# Designing a minibinder against Sporosarcina pullulanase

Target, pullulanase from Sporosarcina (possibly a single domain): MNITQHTVSELKDPTGILTGKRYEFHLFLEFEEDDELLEEDAAGIRTIYVVDGEVDKIIASYFFKKGTEQALDFELEEQESEAVLAFCRENTEKVEETSTNN

Starting design, a 90-residue minibinder: SLYNKEVEAELDEEDKLKLKAGDEEIEVDIYELIKGEPKYDKKKNAWRFFFPLEEKGKIIYYMLIREVDKEKGEVKWYLFPLSEEELKNQ

Predicted starting complex, target first:
Amino acid sequence: MNITQHTVSELKDPTGILTGKRYEFHLFLEFEEDDELLEEDAAGIRTIYVVDGEVDKIIASYFFKKGTEQALDFELEEQESEAVLAFCRENTEKVEETSTNN
Amino acid sequence: SLYNKEVEAELDEEDKLKLKAGDEEIEVDIYELIKGEPKYDKKKNAWRFFFPLEEKGKIIYYMLIREVDKEKGEVKWYLFPLSEEELKNQ
Repeated sequence: MNITQHTVSELKDPTGILTGKRYEFHLFLEFEEDDELLEEDAAGIRTIYVVDGEVDKIIASYFFKKGTEQALDFELEEQESEAVLAFCRENTEKVEETSTNN
Repeated sequence: SLYNKEVEAELDEEDKLKLKAGDEEIEVDIYELIKGEPKYDKKKNAWRFFFPLEEKGKIIYYMLIREVDKEKGEVKWYLFPLSEEELKNQ
């Protein structure tokens, strides 16, 4: 999986229903020329990264179209889900830090 | 007029909120509730949520209320279908 860009933002819950934190990730991917997703004009994967105490996971993952962010009817494979989770984990710790370790 | 219809509510591990209203069960993604710009009622210590659902080819708008008892912490949920006029007054 080749992630070329990403965005991350915290989904704030003012209501207090959710425990833990949620981060919306858009992962922009480079697809191989013969990939069916490329023919569907896929830009990448949108996912929600959940952090609740010591537990983390991804939910509501889907491939999305360029320009519209419309969800595509393709499922993530297990290896793709594992890679997305690992990426979100590494890239949320940077967002949460208020100082740099030099 | 608004008639309170108390419902049972359960949030699952996929952030889907399952609501039982009498003999019916509906499901709403919690992010749809948050995106609907919920409104806080300080007097009742309650949040009001607004969301649409498609039912039999027709879009029905709902108001969902989560009320927390300030002294006991007990949570109660109420669900109402809204007419177009009621929706405009929210």

All structures here were predicted, and every outcome was computed from them rather than measured.

## Around the target's Asp13–Leu18 loop and Arg22

The first variant introduced I30R and R66K into the starting design, the initial template, and the modelled interaction got weaker. Ile30, in the binder's first helix, had rested against target Ile17 and Leu18; arginine kept Ile17 and hydrogen-bonded to its backbone, but left Leu18. On a binder strand, Lys66 exchanged arginine's packing on target Ile17 for a hydrogen bond to the Thr15 backbone. New contacts elsewhere did not compensate, perhaps because these aliphatic target residues prefer nonpolar cover.

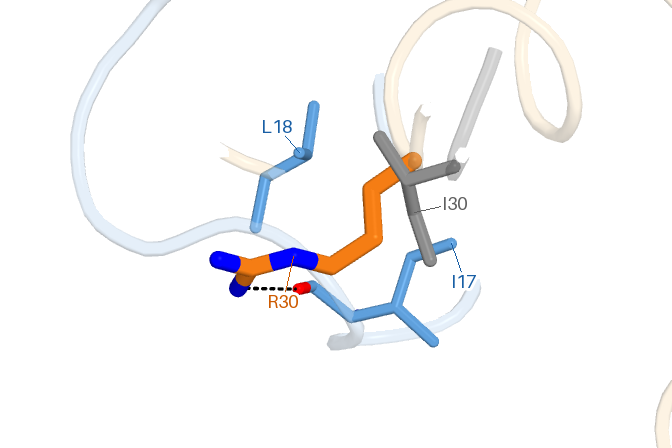
Edit I30R beside target Ile17 and Leu18, with the old side chain gray, the new one orange and target residues blue. Each close-up shows one of several predicted models, with close polar atoms joined by dashes; the text goes by what most predictions agree on, which may be fewer bonds.

D15M with I34V made the design far less likely to bind, by the model. Binder Asp15, on a strand, had formed a salt bridge with target Arg22 and touched Ile59, while the helical Ile34 lay against target Asp13. Methionine cannot pair charges and valine shortens the side chain, but the variant had no reliable placement to show which mattered.

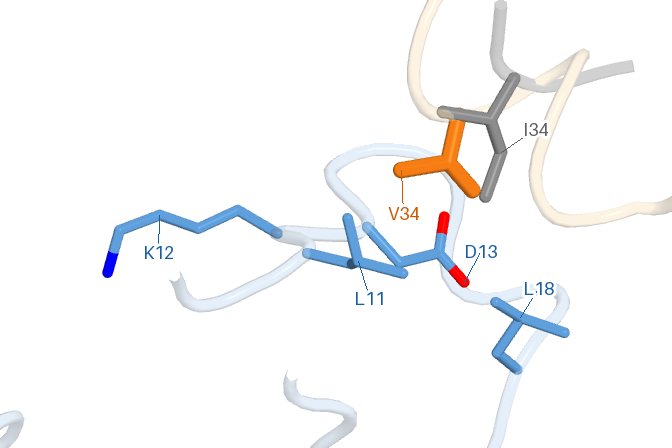
Edit I34V with target Leu11, Lys12, Asp13 and Leu18.

Under D15P, I34D and F49Y, the modelled interface deteriorated sharply. No dependable complex emerged, so the reasons are inferred. Proline removed the charge facing target Arg22 and fits strands poorly, and binder Asp34 risked repelling target Asp13. Tyrosine added a hydroxyl where binder Phe49, another strand residue, had covered target Thr15 and Ile17.

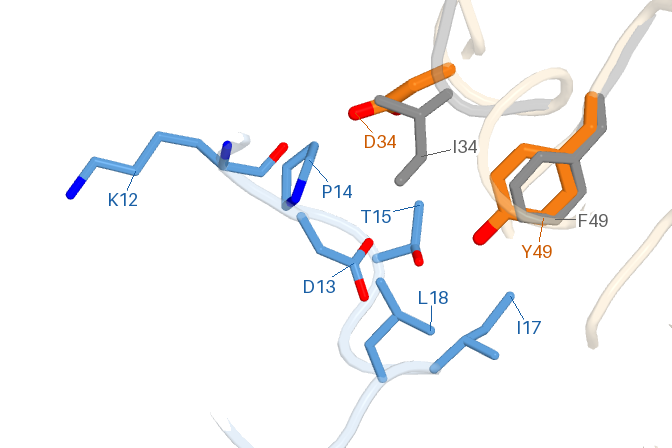
Edits F49Y and I34D, overlaid on the template's pose, near target Asp13, Thr15 and Ile17.

The pair L11F and E13K was computed to be highly unfavorable. Binder Leu11, on a strand, had only grazed target Ile17 and Leu18, and the loop residue Glu13 had made a backbone hydrogen bond to target Lys57. A bulkier ring or a positive charge near that lysine could have been disruptive, but the model could not place this binder with confidence.

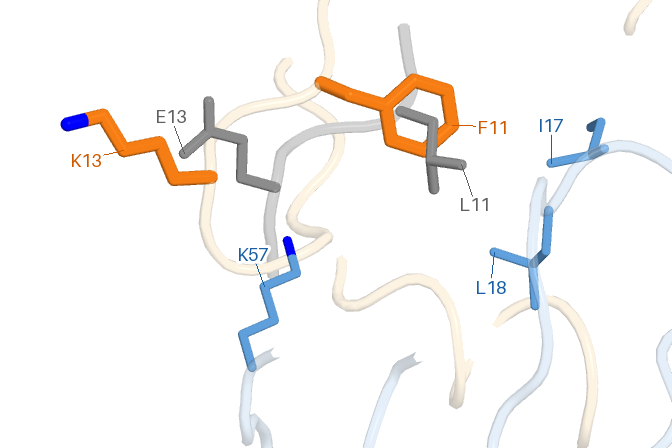
Edits L11F and E13K with target Ile17, Leu18 and Lys57.

## The binder's first helix and its supporting strands

Combining D15E, Y31L and F49D left the modelled interaction much weaker. Binder Tyr31 had projected from the helix onto target Leu11, Arg22 and Ile48. Leucine kept that position hydrophobic and glutamate kept position 15 acidic, whereas Asp49 brought charge to a site that had covered target Ile17. With the binding position unresolved, no edit could be singled out.

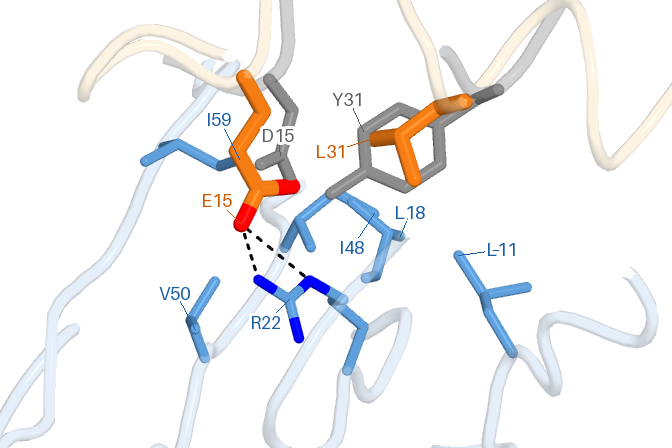
Edits Y31L and D15E with target Leu11, Arg22, Ile48 and Ile59.

A variant carrying D15A, Y31R and R66E was much less likely to bind, by the model. Alanine removed the binder's partner for target Arg22, while Arg31 put a like charge near that same residue. Glu66 replaced the arginine that had leaned on target Ile17. These are plausible costs only, since no trustworthy arrangement was found.

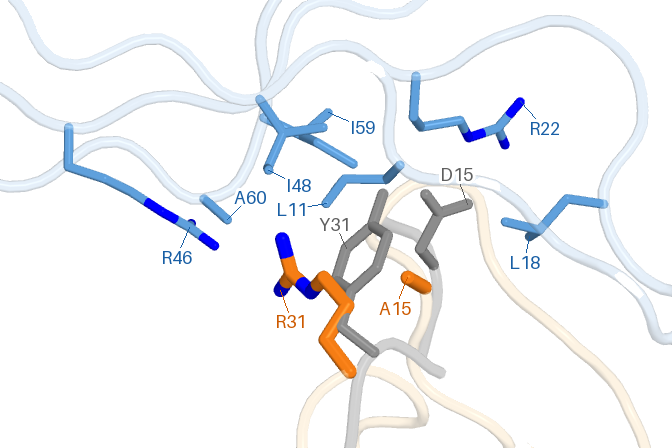
Edits Y31R and D15A, overlaid on the template's pose, near target Arg22, Ile48 and Ile59.

With E14N and Y31L, the modelled interface improved, and this variant became the template. Binder Leu31 met target Leu11, Arg22 and Ile48 just as tyrosine had, so this patch did not require a ring or a hydroxyl. In a binder loop, Glu14 had brushed target Ile59 and Ala60, and asparagine brushed only Ile59. Such similar contacts do not explain the gain. Y31L had also appeared beside D15E and F49D, which shifts suspicion for that earlier loss toward those edits.

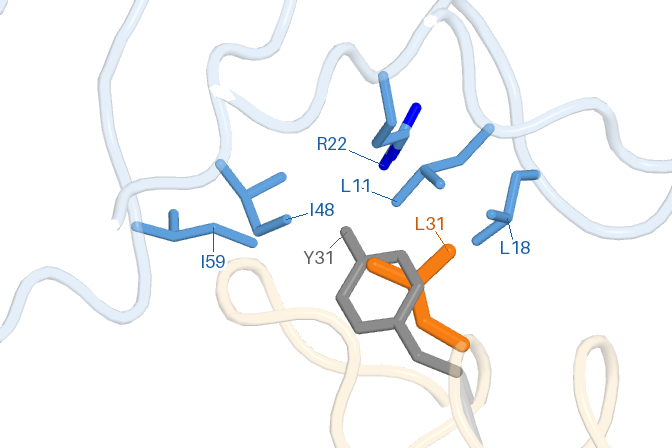
Edit Y31L with target Leu11, Arg22 and Ile48.

L11Q, E13D and F49E together were computed to be strongly unfavorable. Binder Gln11 still skimmed target Ile17 and Leu18, and binder Asp13 preserved the backbone bond to target Lys57. Glu49, however, made no lasting contact where phenylalanine had covered target Thr15 and Ile17. Losing that hydrophobic cover is the likeliest explanation, although the edit was not tested alone.

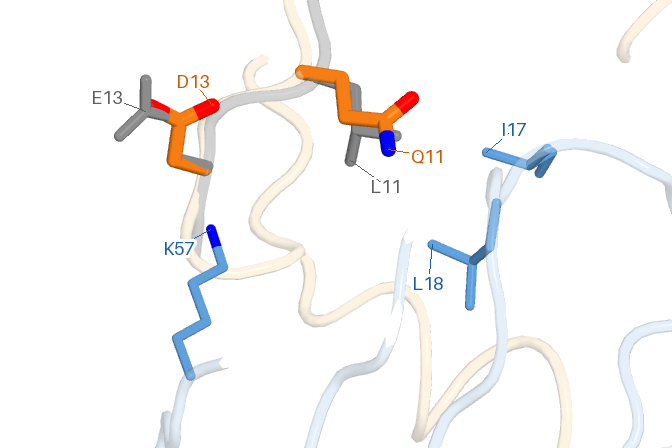
Edits E13D and L11Q with target Ile17, Leu18 and Lys57.

After I34L and E37K, the modelled interaction was essentially unchanged, and the template was retained. Binder Ile34 had contacted target Asp13 and Leu18; leucine kept only Asp13, and binder Ile30 slipped off target Ile17. Loop position 37 had no persistent target partner with either charge. Small shifts in aliphatic packing were apparently tolerated.

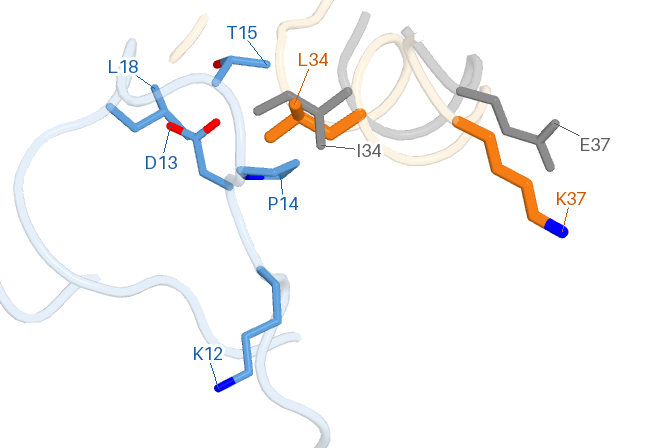
Edits I34L and E37K with target Asp13, Pro14, Thr15 and Leu18.

E13L, L31F and P38V made the design more likely to bind, by the model, and all were carried forward. Binder Leu13 kept the bond to target Lys57, which uses the backbone and needs no particular side chain. Phe31 occupied the same target patch as leucine, and the loop residue Val38 lightly touched target Pro14 where proline had skirted Thr15.

Although binder Ile30 left target Leu18, Glu32 gained a salt bridge with target Arg46 and Ile34 reached target Leu11. The larger ring may have seated the helix better, but the credit belongs to the set.

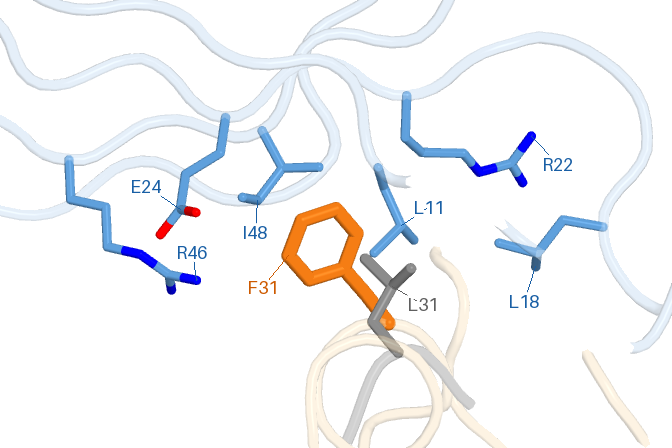
Edit L31F with target Leu11, Arg22, Arg46 and Ile48.

## The target's Arg46 and Pro14 edges

The modelled interface deteriorated markedly with D15E and E32K. Binder Glu15 retained the salt bridge to target Arg22 and the contact with Ile59, but the helical Lys32 lost glutamate's bridge to target Arg46. Binder Leu13 also lost its bond to target Lys57. Charge reversal opposite an arginine is an obvious suspect, though the longer acid at 15 may also have displaced the neighboring backbone.

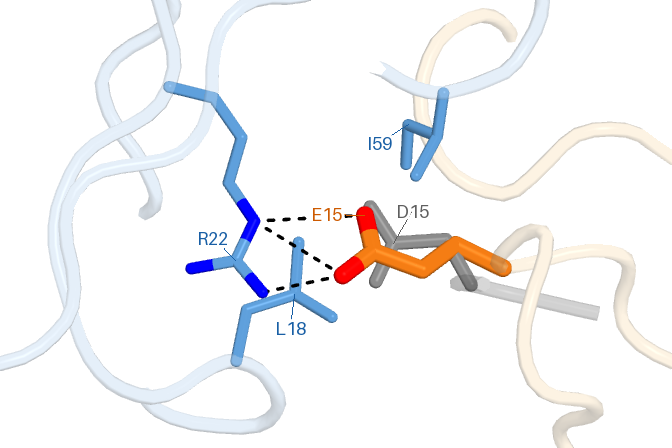
Edit D15E with target Leu18, Arg22 and Ile59.

On its own, V38Y made the modelled interaction far weaker. Tyrosine pressed against target Pro14, which valine had hardly reached, and several binder residues gained contact with target Leu18. Meanwhile, binder Glu32 lost target Arg46, and Ile34 lost target Leu11 and Leu18. The bulky ring probably shifted the helix, so closer packing at the edge cost interactions elsewhere.

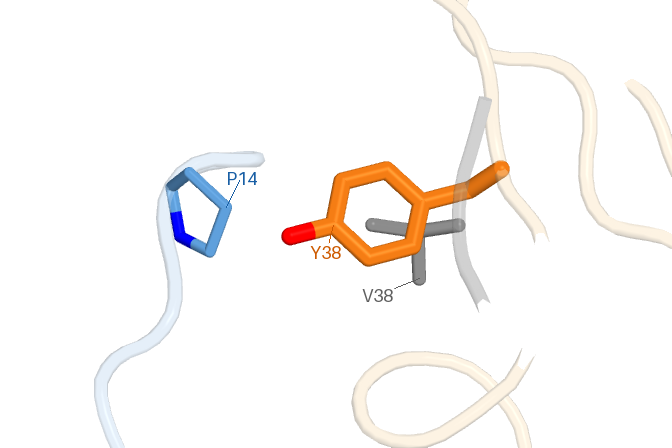
Edit V38Y beside target Pro14.

E32K paired with I34L was computed to be very unfavorable. Binder Leu34 kept isoleucine's contacts with target Leu11, Asp13 and Leu18, but Lys32 again gave up target Arg46, and Phe31 came away from target Arg22. Because I34L had been tolerated in an earlier template, the charge reversal is the more probable cause.

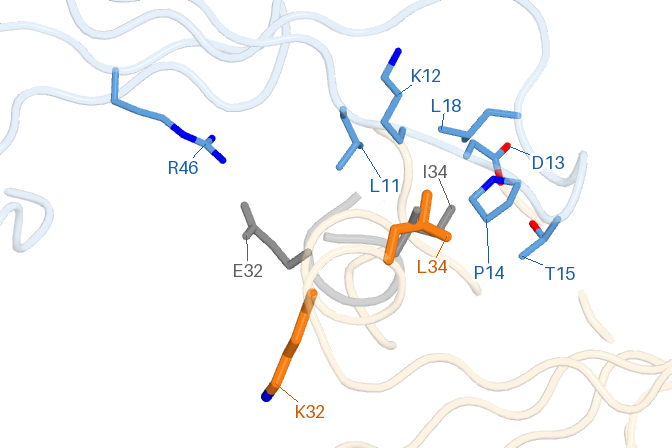
Edits I34L and E32K with target Leu11, Asp13, Leu18 and Arg46.

## The binder's outer strand and central contacts

The single edit K58E improved the modelled interface and joined the template. Neither lysine nor glutamate at this binder strand position made a stable contact with the target. The gain belongs to this edit, but the contacts leave it unexplained; an effect on the binder's own fold is one possibility.

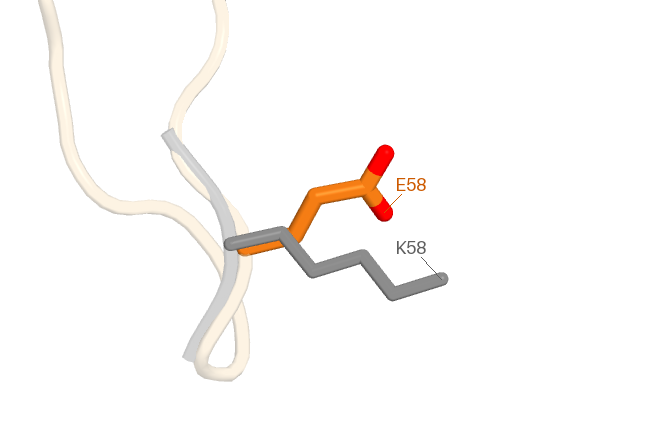
Edit K58E, with no target residue close enough to draw.

With L13A, F31M and R66K, the design became far less likely to bind, by the model. Binder Ala13 kept the backbone bond to target Lys57, and Lys66 stayed on target Ile17 while adding hydrogen bonds to the Thr15 and Gly16 backbone. Met31 held target Leu11 and Arg22 but lost Ile48, and binder Ile34 and Lys35 both left target Leu11. Flexible methionine may have anchored the helix less firmly than phenylalanine.

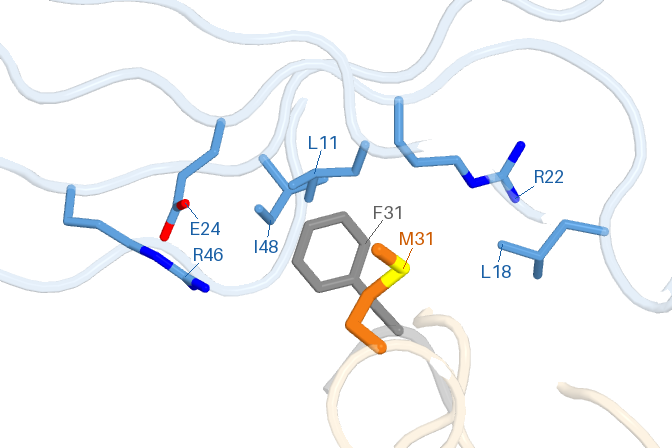
Edit F31M with target Leu11, Arg22 and Ile48.

The modelled interaction weakened greatly under D15P and E32Q, and no credible complex was obtained. Binder Asp15 and Glu32 had paired with target Arg22 and Arg46, respectively, and neither replacement carries a charge. Losing both bridges plausibly explains the result, as could proline distorting the strand.

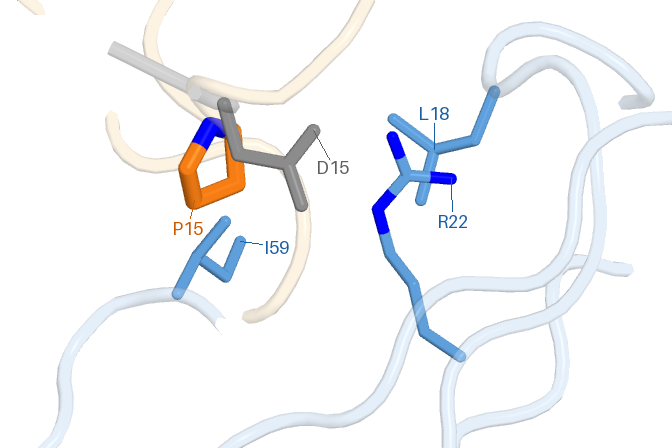
Edit D15P with target Leu18, Arg22 and Ile59.

I34F and W47V caused a large deterioration in the modelled interface. Binder Phe34 kept target Asp13 and Leu18 but traded Leu11 for Pro14 and Thr15. Binder Trp47, on a strand, had covered those same loop residues, whereas valine scarcely reached Thr15. Binder Phe31 also lost target Ile48, and the bridge to target Arg46 broke. Moving bulk from strand to helix may have tilted the binder.

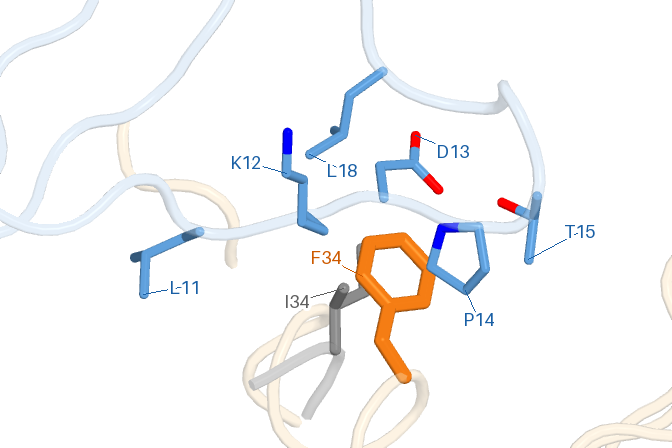
Edit I34F with target Leu11, Asp13, Pro14, Thr15 and Leu18.

Together, F31Q and F49S were computed to be severely unfavorable. Binder Phe31 had covered target Leu11, Arg22 and Ile48, and Phe49 had covered target Thr15 and Ile17. Smaller polar side chains presumably stripped hydrophobic packing from both patches, although the variant's placement was too uncertain to confirm it.

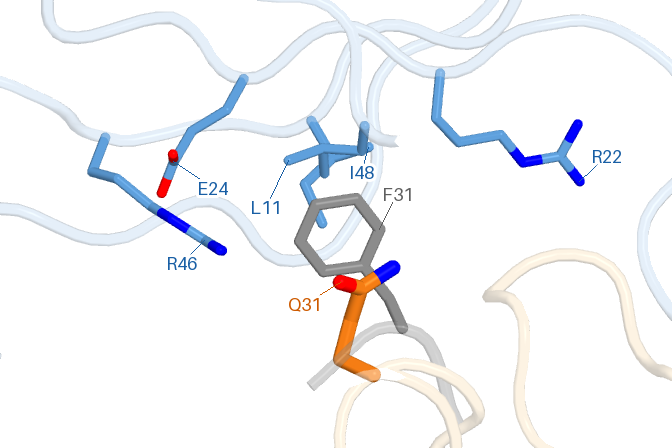
Edit F31Q with target Leu11, Arg22 and Ile48.

## What the target wants from a binder

The best design was the template carrying E13L, E14N, Y31F, P38V and K58E. It had a confidently predicted interface and was far more likely to bind than the start, by the model.

Final design: SLYNKEVEAELDLNDKLKLKAGDEEIEVDIFELIKGEVKYDKKKNAWRFFFPLEEKGEIIYYMLIREVDKEKGEVKWYLFPLSEEELKNQ

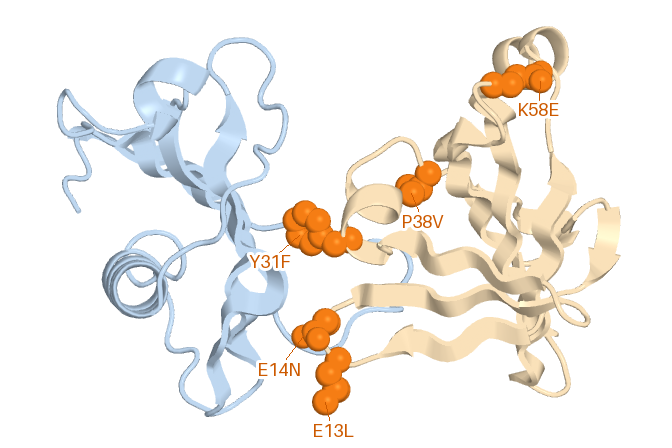
The final complex, with the target pale blue, the binder pale orange and side chains that differ from the start as orange spheres.

The predictions favor hydrophobic cover on two target patches. Against target Leu11, Ile48 and the Arg22 side chain, they favor phenylalanine or leucine at binder position 31, supported by isoleucine or leucine at 34. Along the target's Pro14–Ile17 stretch, they favor binder Trp47, Phe49, Ile30 and Arg66.

They also favor acids opposite the target's arginines: binder Asp15 for Arg22 and Glu32 for Arg46. Binder Lys35 added a salt bridge to target Glu24, despite lying near Arg46, and position 13 contributed through its backbone bond to target Lys57.

The clearest thing to avoid is a bulky tyrosine at binder position 38. The predictions also disfavor polar replacements at 31 or 49, losing Trp47, and altering either acid, though those edits always came with others and their individual costs remain inferred.